# Mutating a minibinder against a Phytophthora avirulence protein

We start with a helical minibinder of 67 residues, modelled with its third and fourth helices resting against an avirulence protein from Phytophthora megakarya. Every structure and binding outcome here comes from a prediction model, and none has been measured.

Target sequence: MRLKNTSVKLKENRSLLEWLKYTEAYAWPRGKTLDRLTEVAPEKEVAIFLQGLKNVPSMKTIGHKLQLAQFEQWWRMDMTSHDLAKSLGILKISESMGTEKSILFFEYRLFLLKKALPSTP

Starting binder: NSLSKEDIEEIERLMAKGDDASYERVWEMVKNVPGWIYILLFLFGDAELLRFLEFVQRYEARKARAQ

Here is the predicted structure of the unmutated complex.
């Protein structure tokens, strides 16, 4: 059976976390790593999982890098922040403050703002 | 380095005005507050924030050249 809270279960899976470390050390294209994750979980659950990894000290950098790669894919597909909110079931920004979903949503909004600003050095 | 309720109300007023002097004041109020970007994300929409961040980018670039 599929797990109801995949992001929590994935974070507790030490074999998965070690595998993620090895994919980064082996220099896998991050799109490949993301594809493998979405084979075993819906894309939005992978997104929540990556946001949660940023709370695991040993995984923070890996989680951040994979999250940015996923956001890049979404941006190239013209996903808006509104589209993401609908996918996550966020009806009001104020109601969801402090959840991993709301933090993920704010992170994508920040990513889109950075894309819209002039390039940085 | 925290923002009072009165500070938030002032930030909302200044962001609504949206001129460079108002944006400069907002930036000076928030730039040293930890997590300021998330506070502004909570308070304002993407278009309002983009205009403000474009100002900050110009303002900080001008300051860097003057040094």
């Amino acid at each position: 059976m599929r797990l109801k809270n995949t992001s929590v279960k994935l974070k507790e899976n030490r074999s998965l976390l070690e595998w993620l470390k090895y994919t980064e050390a082996y220099a896998w294209p991050r799109g490949k790593t993301l594809d493998r994750l979405t084979e075993v979980a819906p894309e939005k659950e992978v997104a929540i999982f990556l946001q949660g990894l940023k709370n695991v000290p040993s995984m923070k950098t890996i989680g951040h890098k994979l999250q940015l790669a996923q956001f890049e894919q979404w941006w190239r597909m013209d996903m808006t922040s509104h589209d993401l909110a609908k996918s996550l079931g966020i009806l009001k920004i104020s109601e969801s403050m402090g959840t991993e979903k709301s933090i993920l949503f704010f992170e994508y909004r920040l990513f889109l703002l950075k894309k819209a600003l002039p390039s940085t050095p | 380095n925290s923002l009072s309720k009165e500070d938030i109300e002032e930030i909302e007023r200044l962001m609504a005005k949206g001129d460079d002097a108002s944006y400069e004041r907002v930036w000076e109020m928030v730039k040293n507050v930890p997590g300021w970007i998330y506070i502004l994300l909570f308070l304002f929409g993407d278009a309002e924030l983009l205009r403000f961040l474009e100002f900050v980018q110009r303002y900080e670039a001008r300051k860097a050249r003057a040094q």

On the binder's helix 3, Ile37 touches the target's Leu110, while Tyr38, Leu41 and Phe42 gather around the target's Phe106. Tyr38 also hydrogen bonds to the target's Glu107. The backbones of Leu41 and the loop residue Phe44 hydrogen bond to the target's Arg109, which forms a salt bridge with the binder's Asp46.

Along helix 4, the binder's Leu49, Leu50, Leu53 and Glu54 face a nonpolar stretch of the target made of Leu113, Ala116 and Leu117. Each variant is built on the running best and compared with it.

## 1. L50A

With L50A, predicted binding is weaker. Leu50, on the binder's helix 4, lies against the target's Ala116 and Leu117, and alanine cuts it back to a methyl group. The model cannot place this variant with confidence, so we cannot see what becomes of those contacts.

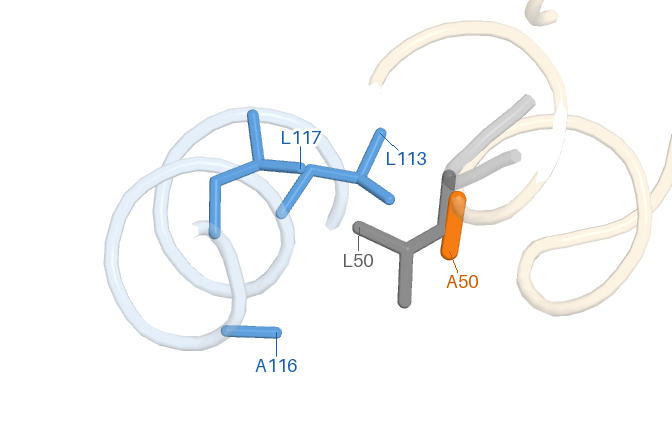
L50A near the target's Leu113, Ala116 and Leu117, with the old side chain gray, the new one orange and target residues blue. Throughout, dashed lines are the polar contacts of just the one model drawn; a bond that most other predictions lack is treated as absent in the text.

## 2. L41I/E54Y

L41I/E54Y ranks far worse. The binder's Leu41 sits against the target's Phe106 and Arg109, and Glu54 against its Leu117. Isoleucine branches closer to the backbone than leucine, and tyrosine swaps a charge for a ring. No reliable pose emerges, and we cannot divide the blame.

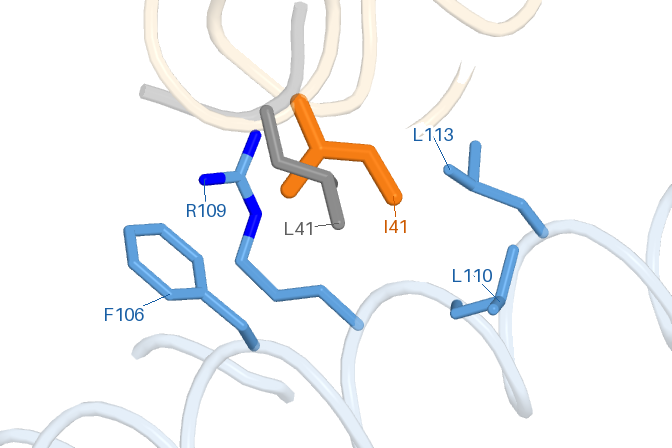
L41I beside the target's Phe106, Arg109, Leu110 and Leu113.

## 3. L49V

L49V scores about level with the running best. Valine is shorter than leucine but still reaches the target's Leu113, which now also meets the binder's Leu41 and Leu50. The neighbors may be making up for the missing bulk. We keep the starting design.

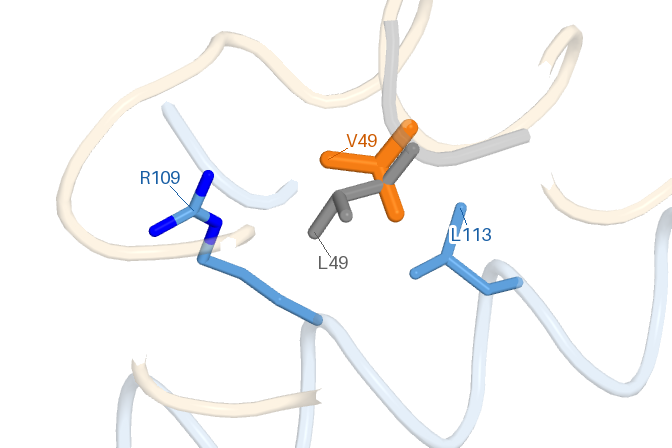
L49V with the target's Arg109 and Leu113.

## 4. D46M/L53K

Predicted affinity falls sharply with D46M/L53K. The binder's Asp46 pairs with the target's Arg109 and hydrogen bonds to its Ser81, roles that methionine is poorly equipped for. Lysine brings a charge to where Leu53 covers the target's Leu113 and Leu117. Either could be costly, but the pose is too uncertain to inspect.

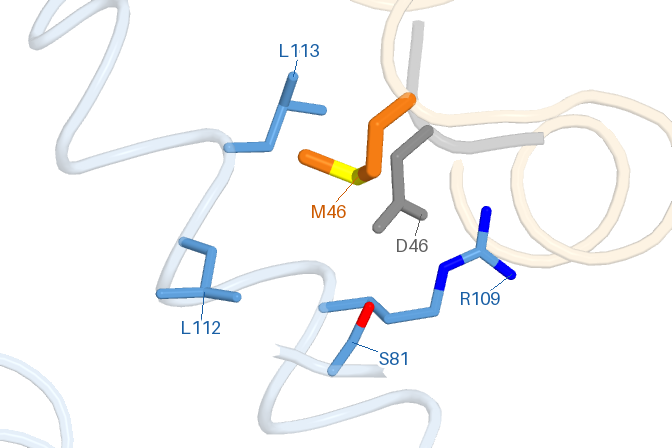
D46M among the target's Ser81, Arg109, Leu112 and Leu113.

## 5. F42Y

F42Y comes out ahead in the prediction. Phe42, on the binder's helix 3, nestles against the target's Ile93, Met97 and Phe106. Tyrosine keeps those contacts and extends to Ser94. The likely explanation is that the ring still suits the nonpolar surface, while the hydroxyl reaches a more polar rim. This becomes the running best.

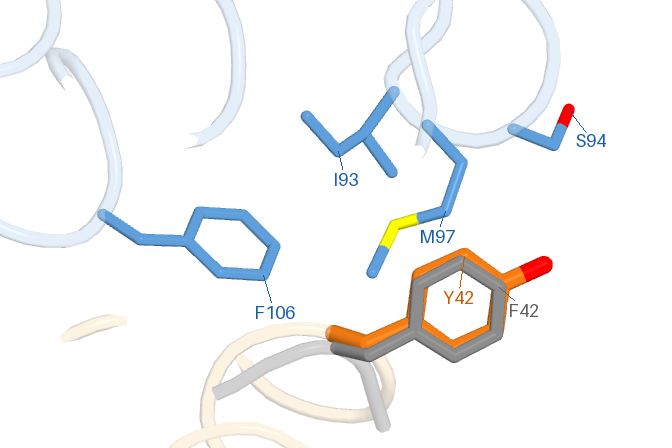
F42Y against the target's Ile93, Ser94, Met97 and Phe106.

## 6. L50K

L50K scores below the running best. The binder's Leu50 now spans the target's Leu113, Ala116 and Leu117, whereas lysine keeps only Ala116. Farther along, the binder's Gln57 loses a hydrogen bond to the backbone of the target's Pro118. Lysine seems to give up packing without offering anything in return.

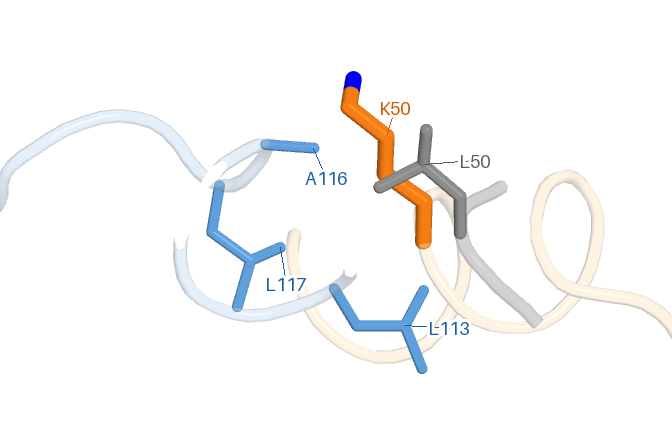
L50K facing the target's Leu113, Ala116 and Leu117.

## 7. Y42F/L50I

For Y42F/L50I, predicted binding is weaker. Phenylalanine gives up the target's Ser94, and isoleucine holds Leu113 but loses Ala116 and Leu117. The binder's Trp36 finds the target's Pro121, but Ile37, Asp46 and Gln57 all shed contacts. Since undoing F42Y could itself explain the drop, we learn little about isoleucine.

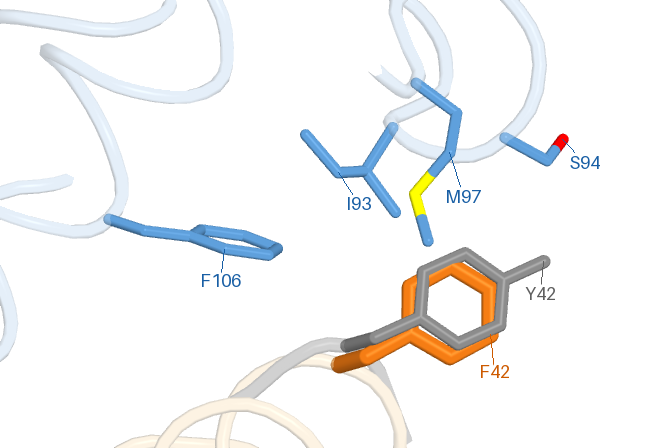
Y42F beside the target's Ile93, Ser94, Met97 and Phe106.

## 8. L41F/F44K

L41F/F44K lands far behind in the prediction. Both binder positions hydrogen bond to the target's Arg109 through their backbones, so in principle new side chains could preserve those bonds. A ring at 41 might crowd the target's Phe106, or a lysine at 44 might be repelled by Arg109. Without a trustworthy pose, both remain guesses.

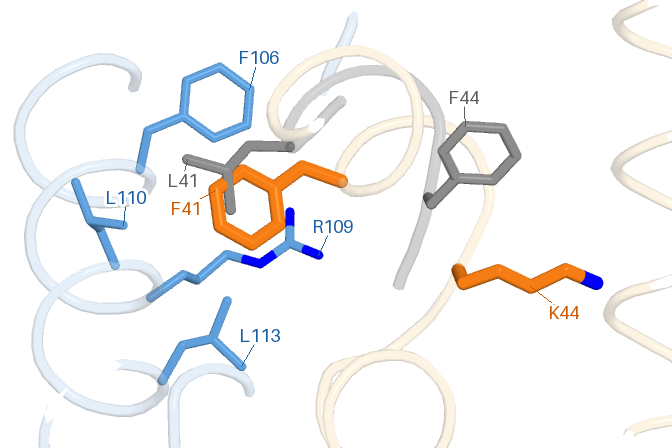
L41F/F44K near the target's Phe106, Arg109, Leu110 and Leu113.

## 9. Y38M

Y38M lowers predicted affinity. The binder's Tyr38 leans on the target's Phe106 and hydrogen bonds to its Glu107. Methionine preserves the contact with Phe106, but it has no hydroxyl and the bond disappears. This suggests that the polar tip matters, though the rigid ring may help too.

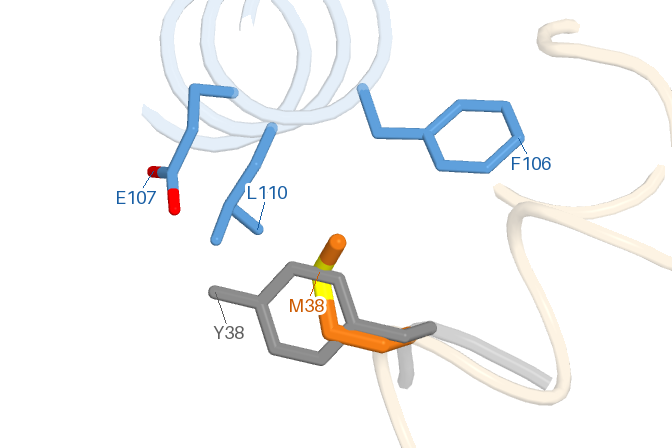
Y38M with the target's Phe106, Glu107 and Leu110.

## 10. I37L/G45S

I37L/G45S ranks worse. Leucine at binder position 37 meets the target's Leu110 as isoleucine does, and serine at 45 only grazes Arg109, as glycine does. The binder's Leu41 even adds a contact with Leu110, so the contacts do not explain the result. Perhaps the loop needs glycine's backbone freedom, but this pair cannot tell us.

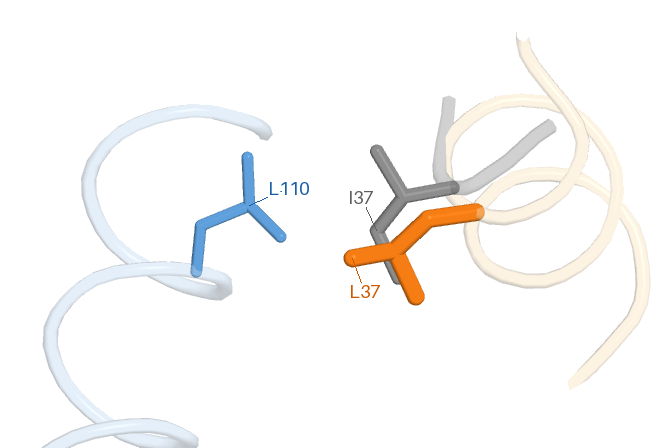
I37L next to the target's Leu110.

## 11. Y42G/Q57Y

Y42G/Q57Y scores far below the running best. Glycine removes the binder's ring at 42, leaving only faint contact with the target's Ile93 and Phe106. Tyrosine at 57 lies against the target's Pro118 and Pro121, replacing glutamine's hydrogen bond to Pro118 and its contact with Thr120. The binder's Ile37 also leaves Leu110. The missing ring is a natural suspect, although neither mutation is tested alone.

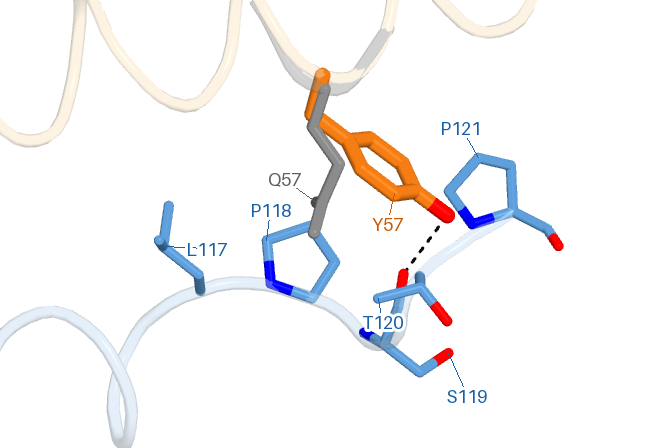
Q57Y along the target's Leu117, Pro118, Ser119, Thr120 and Pro121.

## 12. E54Y

With E54Y on its own, predicted affinity falls. The binder's Glu54 only brushes the target's Leu117 and Pro118. Tyrosine settles onto Pro118, but over on helix 3, Tyr38 loses its packing against the target's Phe106. One reading is that accommodating the ring shifts the binder and costs a more useful contact.

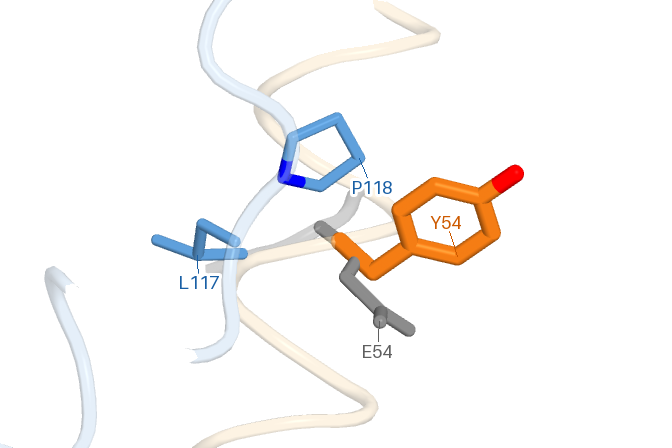
E54Y near the target's Leu117 and Pro118.

## 13. L50E/E54R

L50E/E54R makes predicted binding stronger. Glutamate at binder position 50 merely skims the target's Leu113, Ala116 and Leu117, which leucine covered, while arginine at 54 lays its long side chain on Leu117. The binder's Trp36 gains the target's Pro121, though Ile37 loses Leu110, Leu53 loses Leu117 and Gln57 loses its bond to Pro118.

That balance hardly explains an improvement. Opposite charges a helical turn apart can attract, so Glu50 and Arg54 may steady helix 4, but this is an inference. We carry both forward in the running best.

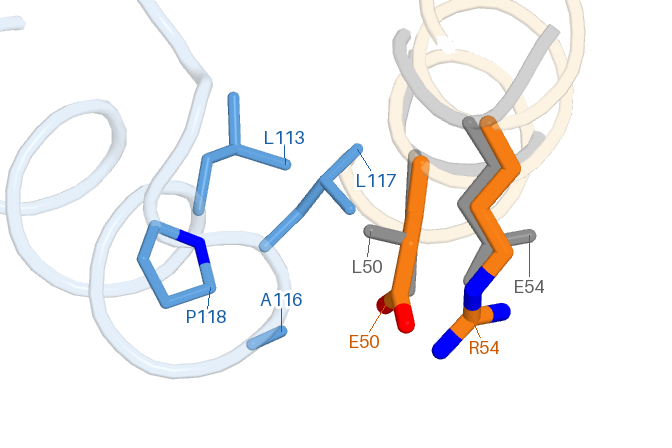
L50E/E54R opposite the target's Leu113, Ala116, Leu117 and Pro118.

## 14. E50F

E50F comes out behind in the prediction. Phenylalanine makes fuller contact than glutamate with the target's Ala116 and Leu117, and the binder's Leu53 regains Leu117. However, Arg54 loses its place on that same leucine. This fits the idea that the binder's Glu50 helps position Arg54.

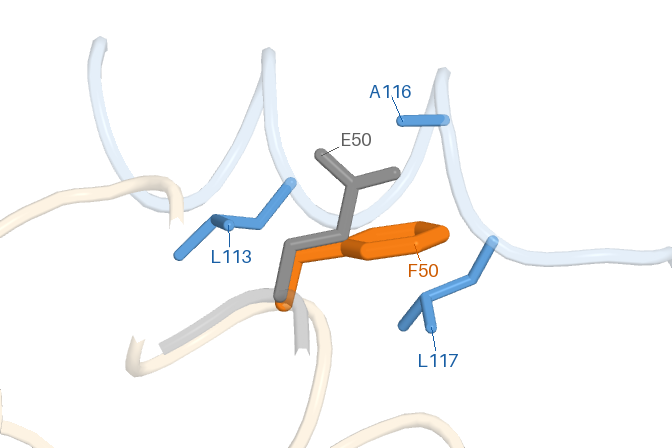
E50F by the target's Leu113, Ala116 and Leu117.

## 15. L49V

L49V, tried on the current running best, ranks better. Valine only grazes the target's Leu113, which leucine pressed against, but the binder's Leu41 now reaches Leu113 and Leu53 reaches the target's Thr120. The smaller side chain may let its neighbors settle in. This same mutation was neutral in the starting design, so its value appears to depend on context. It joins the running best.

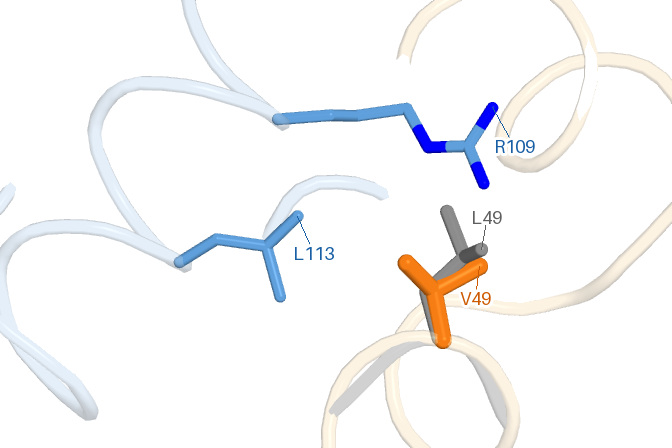
L49V alongside the target's Arg109 and Leu113.

## 16. E50M

Predicted binding is far weaker with E50M. Methionine covers the target's Leu113, Ala116 and Leu117, where glutamate makes little contact. The binder's Leu53 recovers Leu117, and Gln57 its bond to Pro118. Meanwhile, Trp36, Tyr38 and Leu53 lose the target's Pro121, Leu110 and Thr120, respectively. As with phenylalanine, more packing at 50 comes with losses elsewhere, though these may not explain so large a drop.

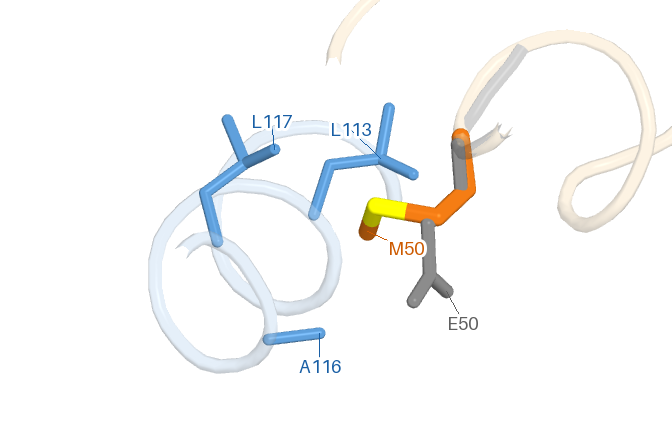
E50M across from the target's Leu113, Ala116 and Leu117.

## 17. F44L

F44L leaves predicted affinity about the same. This binder loop residue hydrogen bonds to the target's Arg109 through its backbone, which leucine does too, so the ring seems dispensable. The binder's Asp46 adds packing on Arg109 and Val49 on Leu113, without evident benefit. We keep Phe44.

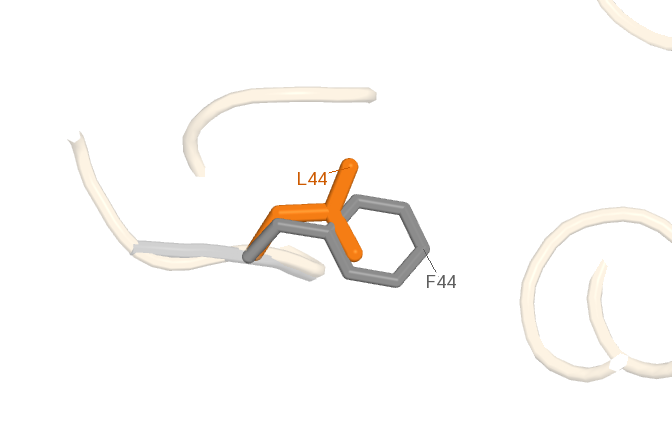
F44L, with no target residue close enough to be drawn.

## What this target wants from a binder

The best design overall carries F42Y/L49V/L50E/E54R. It ranks far better than the starting design, and its interface is predicted with confidence.

Final binder: NSLSKEDIEEIERLMAKGDDASYERVWEMVKNVPGWIYILLYLFGDAEVERFLRFVQRYEARKARAQ

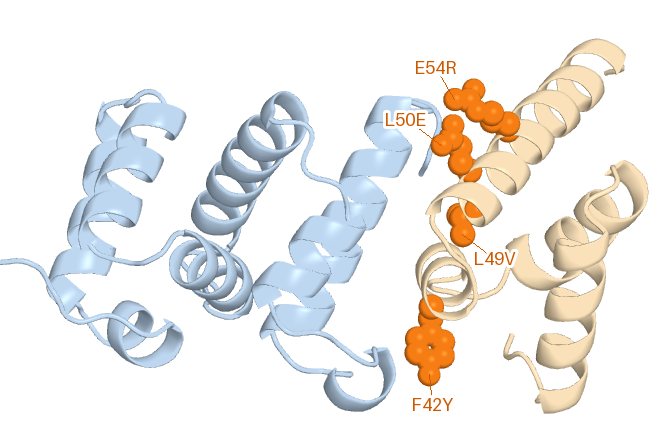
The final complex, with the target pale blue, the binder pale orange and side chains that differ from the start as orange spheres.

On helix 3, the predictions favor tyrosines at binder positions 38 and 42. Tyr38 combines packing on the target's Phe106 and Leu110 with a hydrogen bond to Glu107. Tyr42 covers Ile93, Met97 and Phe106, although its contact with Ser94 is absent from the final model. Between them, Leu41 stretches from the target's Phe106 to Leu113.

The target's Arg109 is the polar center, engaging the binder's backbone at 41 and 44 and the carboxylate of Asp46, which also bonds to Ser81. Position 44 accepts either phenylalanine or leucine.

On helix 4, the predictions favor a compact valine at 49 together with Glu50 and Arg54, while Leu53 rests on the target's Leu113 and Thr120. Arg54 lies on Leu117 and hydrogen bonds to the backbone of Ala116. At the edge, the binder's Gln57 bonds to Ser119 and Trp36 meets Pro121.

The predictions argue against methionine at 38, tyrosine at 54, and alanine or lysine in place of Leu50. Replacing Leu41, Asp46 or Leu53, or stripping the ring from 42, looks risky, though that evidence comes only from paired mutations. Finally, once Glu50 and Arg54 are in place, the predictions favor leaving them together: a large nonpolar side chain at 50 touches more of the target, yet ranks worse.